Researcher: The target is a bacterial HicB-like antitoxin domain-containing protein: MRYPVTLTRDTNNTYLVRFPDVPGAVTYGETIRDAMAHARDAFLTVVDALIKDRKPVPAPSPIGRRQLFVVIPAREAAKIELYRTMQAKKVGKAELGRRLDVHLPQIDRLLNMRHGSQIDQIEAAFGALGKRIDITVSDATERHPARERRVGAVDRRAVARPAQRAHR

The starting minibinder is: NEELKSLEKFIKNAEDGMAIREAFMKKLAGDKELVKNFKKLYKIVLKFYKKTKKQYEEVKAKLQ

In silico complex, binder last:
Amino acid sequence: MRYPVTLTRDTNNTYLVRFPDVPGAVTYGETIRDAMAHARDAFLTVVDALIKDRKPVPAPSPIGRRQLFVVIPAREAAKIELYRTMQAKKVGKAELGRRLDVHLPQIDRLLNMRHGSQIDQIEAAFGALGKRIDITVSDATERHPARERRVGAVDRRAVARPAQRAHR
Amino acid sequence: NEELKSLEKFIKNAEDGMAIREAFMKKLAGDKELVKNFKKLYKIVLKFYKKTKKQYEEVKAKLQ
Repeated sequence: MRYPVTLTRDTNNTYLVRFPDVPGAVTYGETIRDAMAHARDAFLTVVDALIKDRKPVPAPSPIGRRQLFVVIPAREAAKIELYRTMQAKKVGKAELGRRLDVHLPQIDRLLNMRHGSQIDQIEAAFGALGKRIDITVSDATERHPARERRVGAVDRRAVARPAQRAHR
Repeated sequence: NEELKSLEKFIKNAEDGMAIREAFMKKLAGDKELVKNFKKLYKIVLKFYKKTKKQYEEVKAKLQ
């Protein structure tokens, strides 16, 4: 699971990171590494709030060939997909708890971006929704933000055009 | 003046980001862990907002 981002540099070595799909996850850093780490944390925090507020988690837009992205950790990605599956099937937390014979706080933990849920508990929750997790492993040779100097070469003028998307 | 326009965009993005975080913290105030995480993110944005605002005023003053 990957979400596209835009990274913009100010003259004061300030990096702005935005998620086109998740506007509330905007953040800053003193380095590209710091800004990208802050972006992942902001994404997970906003998504946690969306789930607690019973709002949809926006789907990621397609990632262009030269576009930067944040990789969502596998456990958090599985929790996001569990929440989406619950919404698609119109199964609330109380009903999922009944199907699994567990109390509501255990379901709350399964949907919490900060809780270290066990994989077998996540699998059981999907099973109660008629779903199975299949795992695909990809090469780690996908583009790294620190290697993509195109974003660092995009000057202050590109930042002054907020309506312009990076994949254009 | 392109530098001022660039800094204005950074300032606006910081203000929008802080406002969104404040709205979530207010709506979900009963969730102390969530509020704590939003406060951490808010402080990051506020730090860069203040830095950018100061730079904006300095650049603006030099153009007089």

Modeller: Every structure here, and every gain, loss or tie, is a computational estimate, not a measurement.

Researcher: The first mutant of the binder has Ile20Ala and Lys40Tyr. Ile20 rests on target Pro23 and Gly24, while Lys40 has no steady partner. What happens to the interaction?

Modeller: It is predicted to loosen greatly, so the start remains the running best. Ala20 only grazes target Gly24, and Tyr40 only grazes target His38. Alanine is probably too short to cover the loop, though either substitution could contribute.

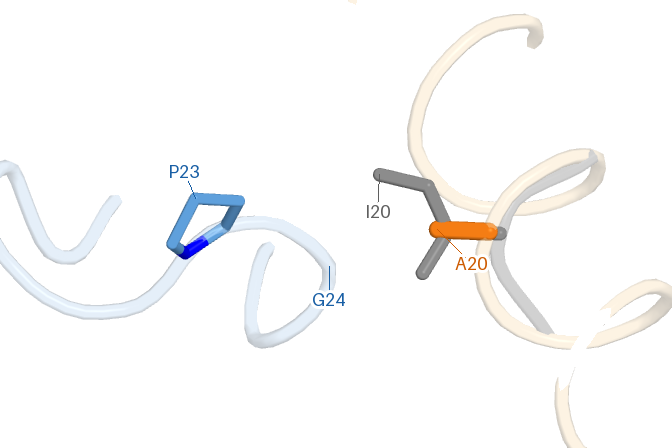
Ile20Ala beside target Pro23 and Gly24, with the old side chain gray, the new one orange and target residues blue. Here and below, any dashes link polar atoms that lie close in one sampled model; the text follows the consensus of the predictions, so the two can differ.

Researcher: Next are Glu33Gln and Ile44Phe in the second helix. Glu33 brushes target Asn112 and Arg114, and Ile44 lies against target His38. Gain, loss or wash?

Modeller: A predicted loss. Gln33 has no steady contact, while Phe44 still meets His38. Removing a negative charge near arginine may cost something, as may the bulkier ring.

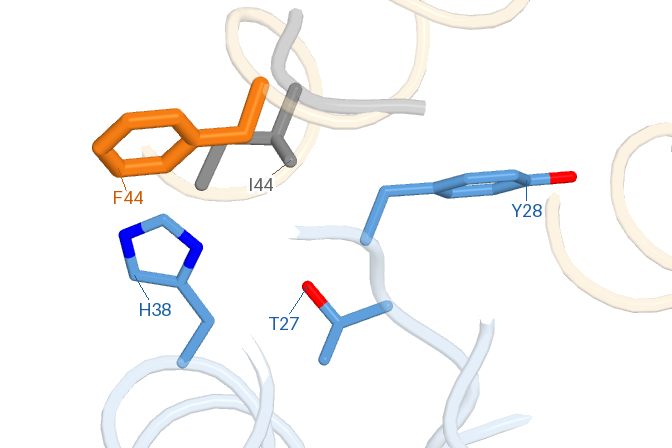
Ile44Phe with target Thr27, Tyr28 and His38.

Researcher: Lys27 forms a salt bridge with target Asp53, and Leu34 touches target Ala49 and Lys52. Would Lys27Ala with Leu34Phe raise or lower binding?

Modeller: Lower it sharply, the prediction says. Ala27 loses Asp53, Phe34 keeps only Ala49, and binder Asp31 loses its salt bridge to Lys52. The broken charge pairs are a likely cause.

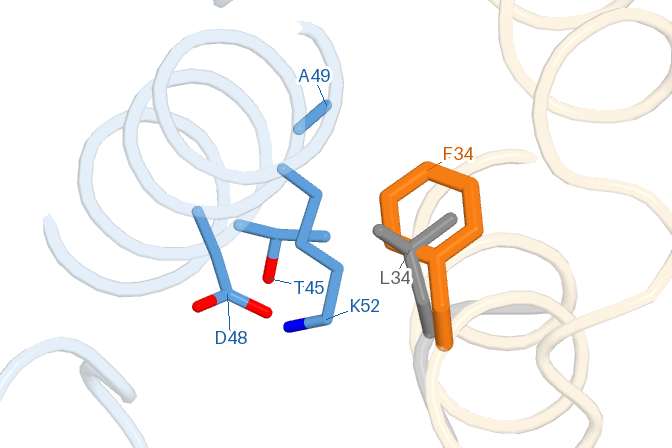
Leu34Phe with target Thr45, Asp48, Ala49 and Lys52.

Researcher: Should Asp31Glu with Lys40Arg be avoided? Asp31, in the loop between the binder's helices, pairs with target Lys52, and Lys40 has no partner.

Modeller: No, predicted binding improves, and this becomes the running best. Glu31 keeps the salt bridge, and Arg40 adds one to target Asp41, despite sitting near the target's positive Arg114. Binder Leu34 also reaches target Asp48. The added charge pair plausibly helps, though neither substitution appears alone.

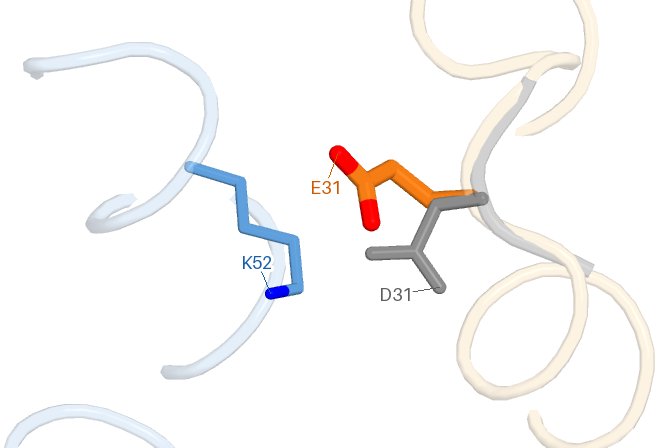
Asp31Glu with target Lys52.

Researcher: In the first helix, Lys9 skims target Thr8, while Asn13 touches target Leu16 and hydrogen-bonds to target Arg18. With Lys9Phe and Asn13Pro, is binding predicted to drop?

Modeller: No, it is predicted to rise, and both join the running best. Phe9 settles on Thr8. Pro13 touches Arg18 without the hydrogen bond, and binder Ala14 loses its backbone bond to target Tyr28. The ring's packing on the target strand may outweigh those losses.

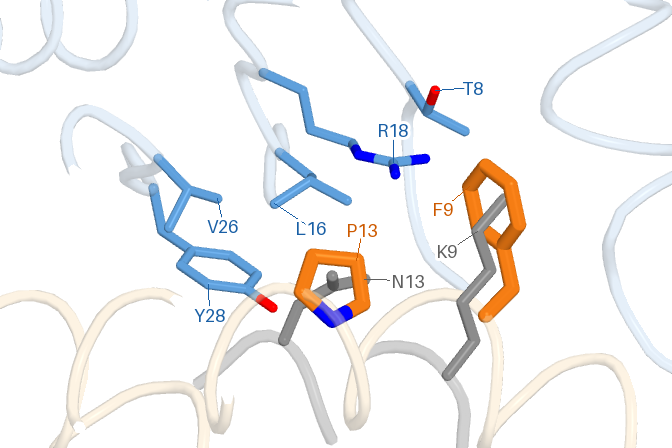
Asn13Pro and Lys9Phe with target Thr8, Leu16, Arg18 and Tyr28.

Researcher: Glu3 touches target Pro162, and Leu34 now sits on target Thr45, Asp48 and Ala49. What is the effect of Glu3Tyr with Leu34Met?

Modeller: Negative, as modelled. Tyr3 barely reaches target Thr11, Met34 retains only Ala49, and binder Glu31 loses its salt bridge. Phenylalanine at 34 came with similar losses, suggesting that leucine's shape suits this target helix.

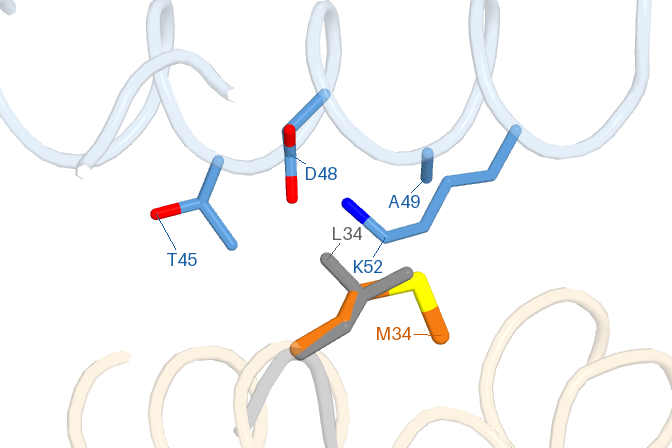
Leu34Met with target Thr45, Asp48, Ala49 and Lys52.

Researcher: What do Glu31Asp and Phe48Ile do to the interaction? Glu31 pairs with target Lys52, and Phe48 lies on target Thr14 and Tyr28.

Modeller: They are predicted to loosen it. Both new residues keep those partners, but binder Leu34 slips off target Thr45 and Asp48, and binder Lys51 off target Asn12. Isoleucine may cover Tyr28 less well than a flat ring.

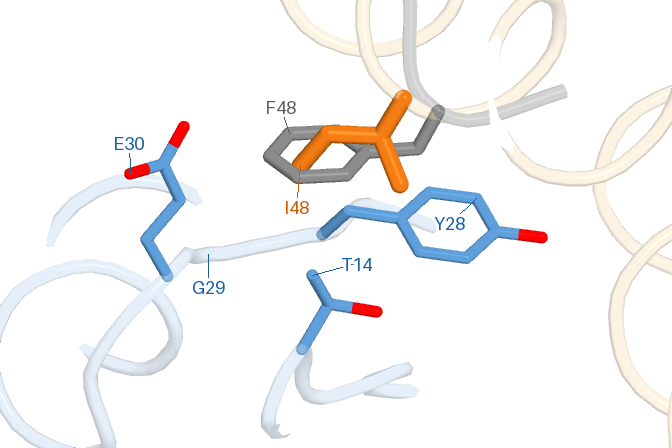
Phe48Ile with target Thr14, Tyr28, Gly29 and Glu30.

Researcher: Glu3Ile and Glu31Leu replace the glutamates that meet target Pro162 and Lys52. Gain, loss or wash?

Modeller: A large predicted loss. The binder can't be placed reliably, so there are no new contacts to read. Leucine cannot form a salt bridge with Lys52, which may matter, but position 3 changes too.

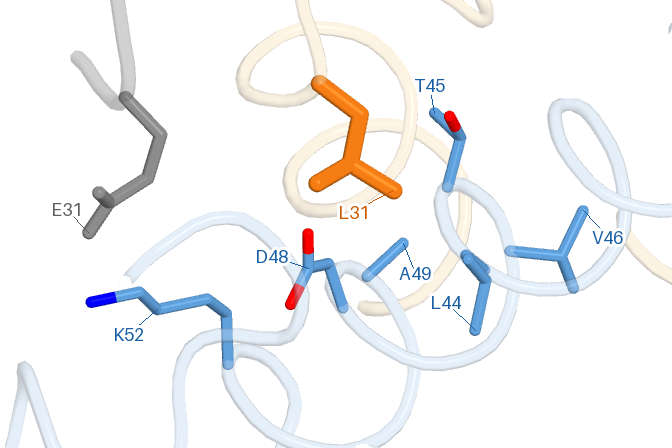
Glu31Leu, laid onto the earlier design's pose, with target Asp48, Ala49 and Lys52.

Researcher: Ile20 covers target Pro23 and Gly24, and Leu28 meets target Ala49 and Lys52. Would Ile20Leu with Leu28Ile raise or lower binding relative to the running best?

Modeller: It is expected to fall a long way. Leu20 hardly touches the loop, and Ile28 only skims Lys52. These residues are isomers, so the position of the branch seems to matter as well as hydrophobicity.

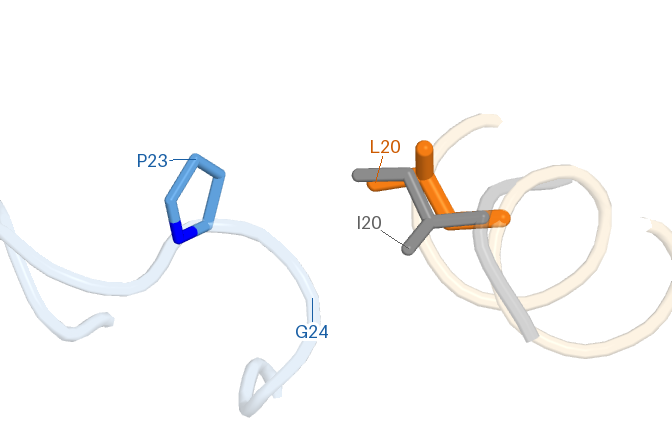
Ile20Leu with target Pro23 and Gly24.

Researcher: Should Ile44Leu with Phe48Ser be avoided? Ile44 contacts target His38, and Phe48 target Thr14 and Tyr28.

Modeller: Yes, computed binding drops steeply. Leu44 still meets His38, but Ser48 keeps only Tyr28. A small polar side chain probably leaves bare much of the surface the ring covered.

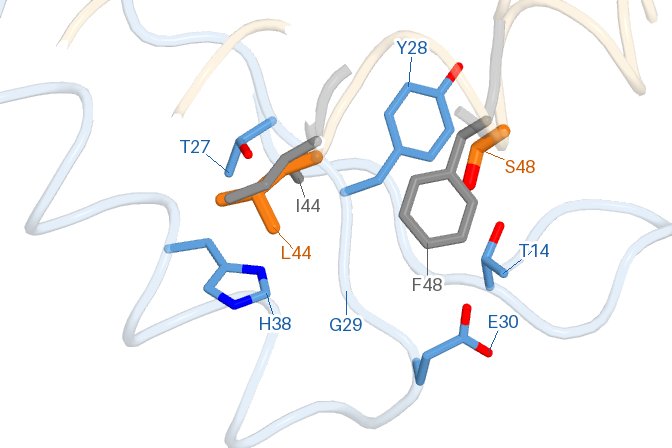
Phe48Ser and Ile44Leu with target Thr14, Tyr28 and His38.

Researcher: Arg21 hydrogen-bonds to the backbone of target Gly24 and Val26, and Phe38 sits on target Thr45, Val46 and Ala49. With Arg21Gln and Phe38Trp, is binding predicted to drop?

Modeller: Yes, it is. Both replacements keep those contacts, but binder Leu34 loses Thr45 and binder Leu41 loses target Asp41. The larger tryptophan may displace its neighbours.

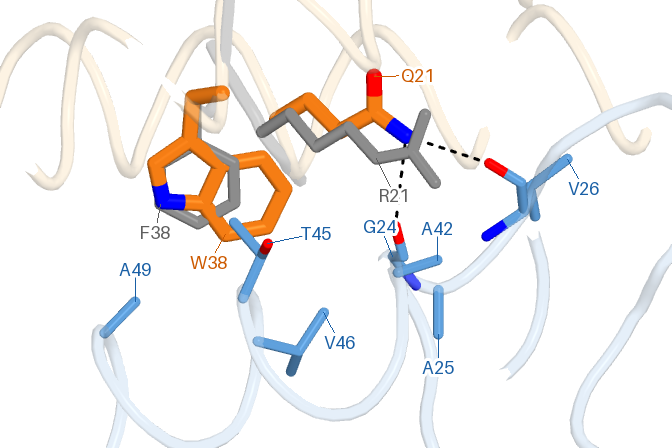
Phe38Trp and Arg21Gln with target Gly24, Val26, Thr45, Val46 and Ala49.

Researcher: Gly17 lightly touches target Pro23, Gly24 and Val26, while Phe48 rests on target Thr14 and Tyr28. Gly17Leu with Phe48Lys?

Modeller: Negative, and strongly so in the prediction, with no dependable placement of the binder. Leucine may not fit where glycine sat, and lysine puts a charge where an aromatic ring packed.

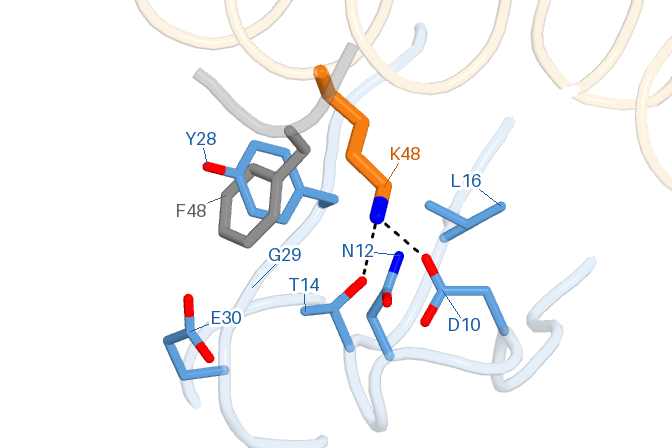
Phe48Lys with target Thr14, Leu16, Tyr28 and Glu30.

Researcher: Ser6 brushes target Ala160, Arg161 and Pro162, and Lys51 lies against target Asn12. What do Ser6Trp and Lys51Thr do to the interaction?

Modeller: It is predicted to hold about level, so the running best stays. Trp6 gains target Thr8 and Arg156, while Thr51 nearly loses Asn12. The effects may cancel, or both may be small.

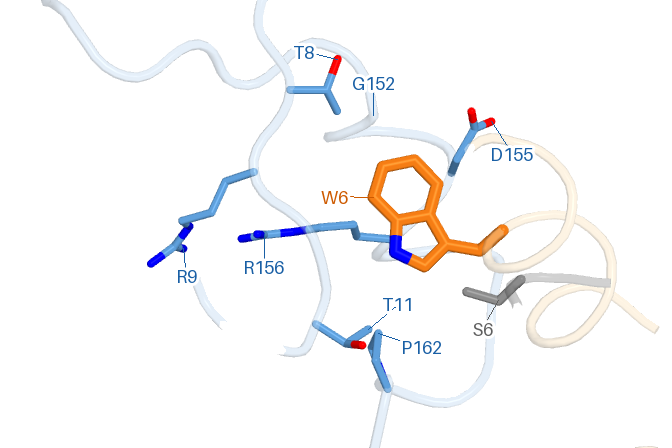
Ser6Trp with target Thr8, Arg156 and Pro162.

Researcher: Phe9 sits on target Thr8, and Phe38 on target Thr45, Val46 and Ala49. Phe9Tyr with Phe38Trp: gain, loss or wash?

Modeller: A heavy predicted loss. Tyr9 adds a hydrogen bond to Thr8 and Trp38 keeps the same partners, so the contacts don't explain it. Both mutants carrying Trp38 fare worse, which makes it a suspect.

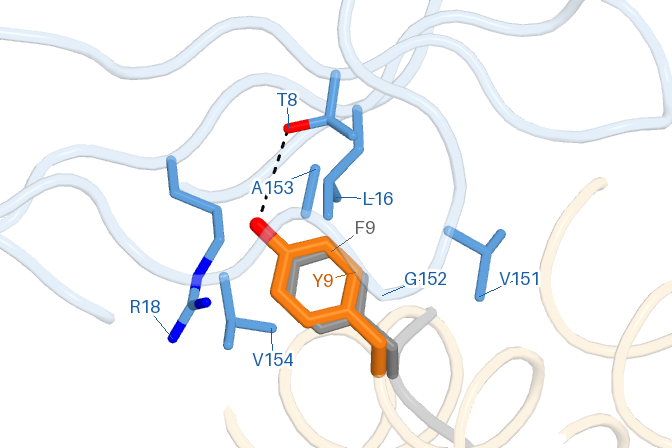
Phe9Tyr with target Thr8, Leu16 and Arg18.

Researcher: Phe10 touches target Thr8, Arg9, Asp10 and Leu16, with a backbone hydrogen bond to target Tyr28. Glu31 pairs with target Lys52. Would Phe10Leu with Glu31Asp raise or lower binding?

Modeller: Neither, by the prediction, and they aren't kept. Leu10 loses Arg9 and the hydrogen bond but holds the rest and adds target Pro162, while Asp31 keeps the salt bridge. Leucine seems adequate here, and either acid may serve at 31.

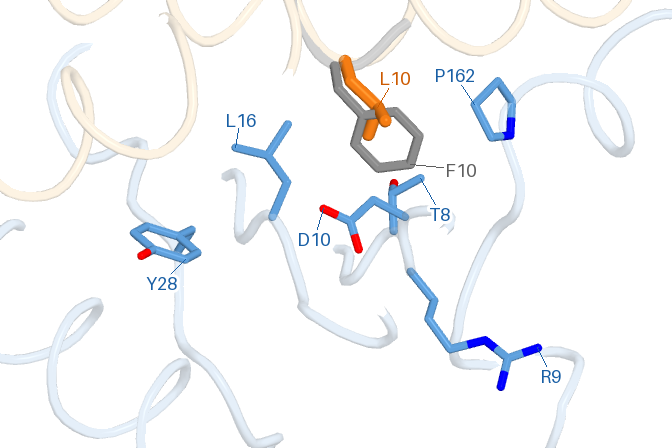
Phe10Leu with target Thr8, Asp10, Leu16, Tyr28 and Pro162.

Researcher: Should Pro13Asn with Arg21Trp be avoided? Pro13 touches target Arg18, and Arg21 bonds to the backbone of target Gly24 and Val26.

Modeller: No, predicted binding rises, and both are kept. Asn13 regains target Leu16 and the hydrogen bond to Arg18. Trp21 still bonds to Gly24 and lays its ring on Val26. Binder Phe9 and Phe10 also pack more broadly. Tryptophan offers both a hydrogen-bond donor and a nonpolar face, and removing proline may relax the helix, so the credit can't be divided.

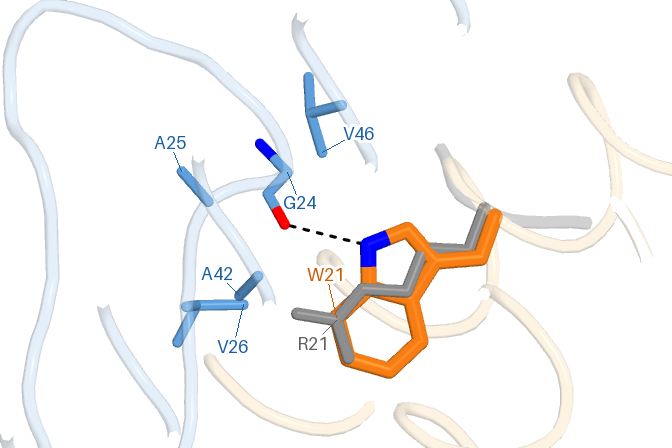
Arg21Trp with target Gly24, Ala25 and Val26.

Researcher: Which design is best overall?

Modeller: That last mutant, which is predicted to bind far better than the start. It carries Lys9Phe, Arg21Trp, Asp31Glu and Lys40Arg: NEELKSLEFFIKNAEDGMAIWEAFMKKLAGEKELVKNFKRLYKIVLKFYKKTKKQYEEVKAKLQ

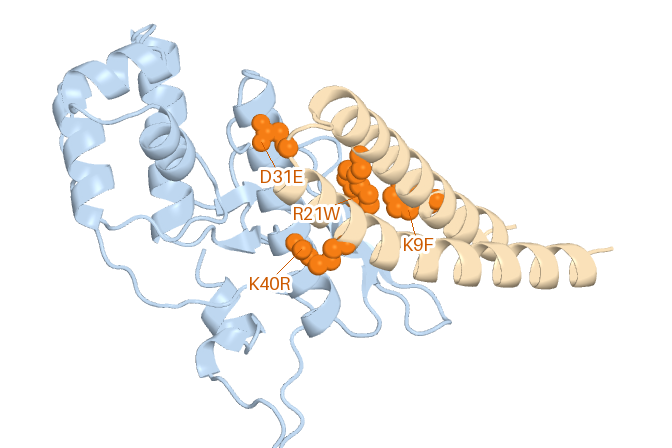
The final complex, with the target pale blue, the binder pale orange and side chains that differ from the start as orange spheres.

Researcher: What does this target want from a binder?

Modeller: The predictions favor aromatic rings on its strands: binder Phe9 and Phe10 over target Thr8 and Leu16, Trp21 on Val26, and Phe48 on Thr14 and Tyr28. Leucine appears tolerable at 10, and Asn13 supplies a hydrogen bond to target Arg18.

They also favor closely fitted nonpolar residues: Ile20 on the target's Pro23 loop, Ile44 on target His38, and Phe24, Leu28, Leu34, Phe38 and Leu41 along the target helix around Thr45 and Ala49. Complementary charges border these: binder Lys27, Arg40 and Lys47 meet target Asp53, Asp41 and Glu30, and an acid at 31 sits by target Lys52.

The predictions disfavor losing the ring at 48, reshaping 20, 34 or 44, putting tryptophan at 38, and removing the charge at 27 or 31. Every substitution comes paired with another, so these preferences are inferences, best supported where several mutants agree.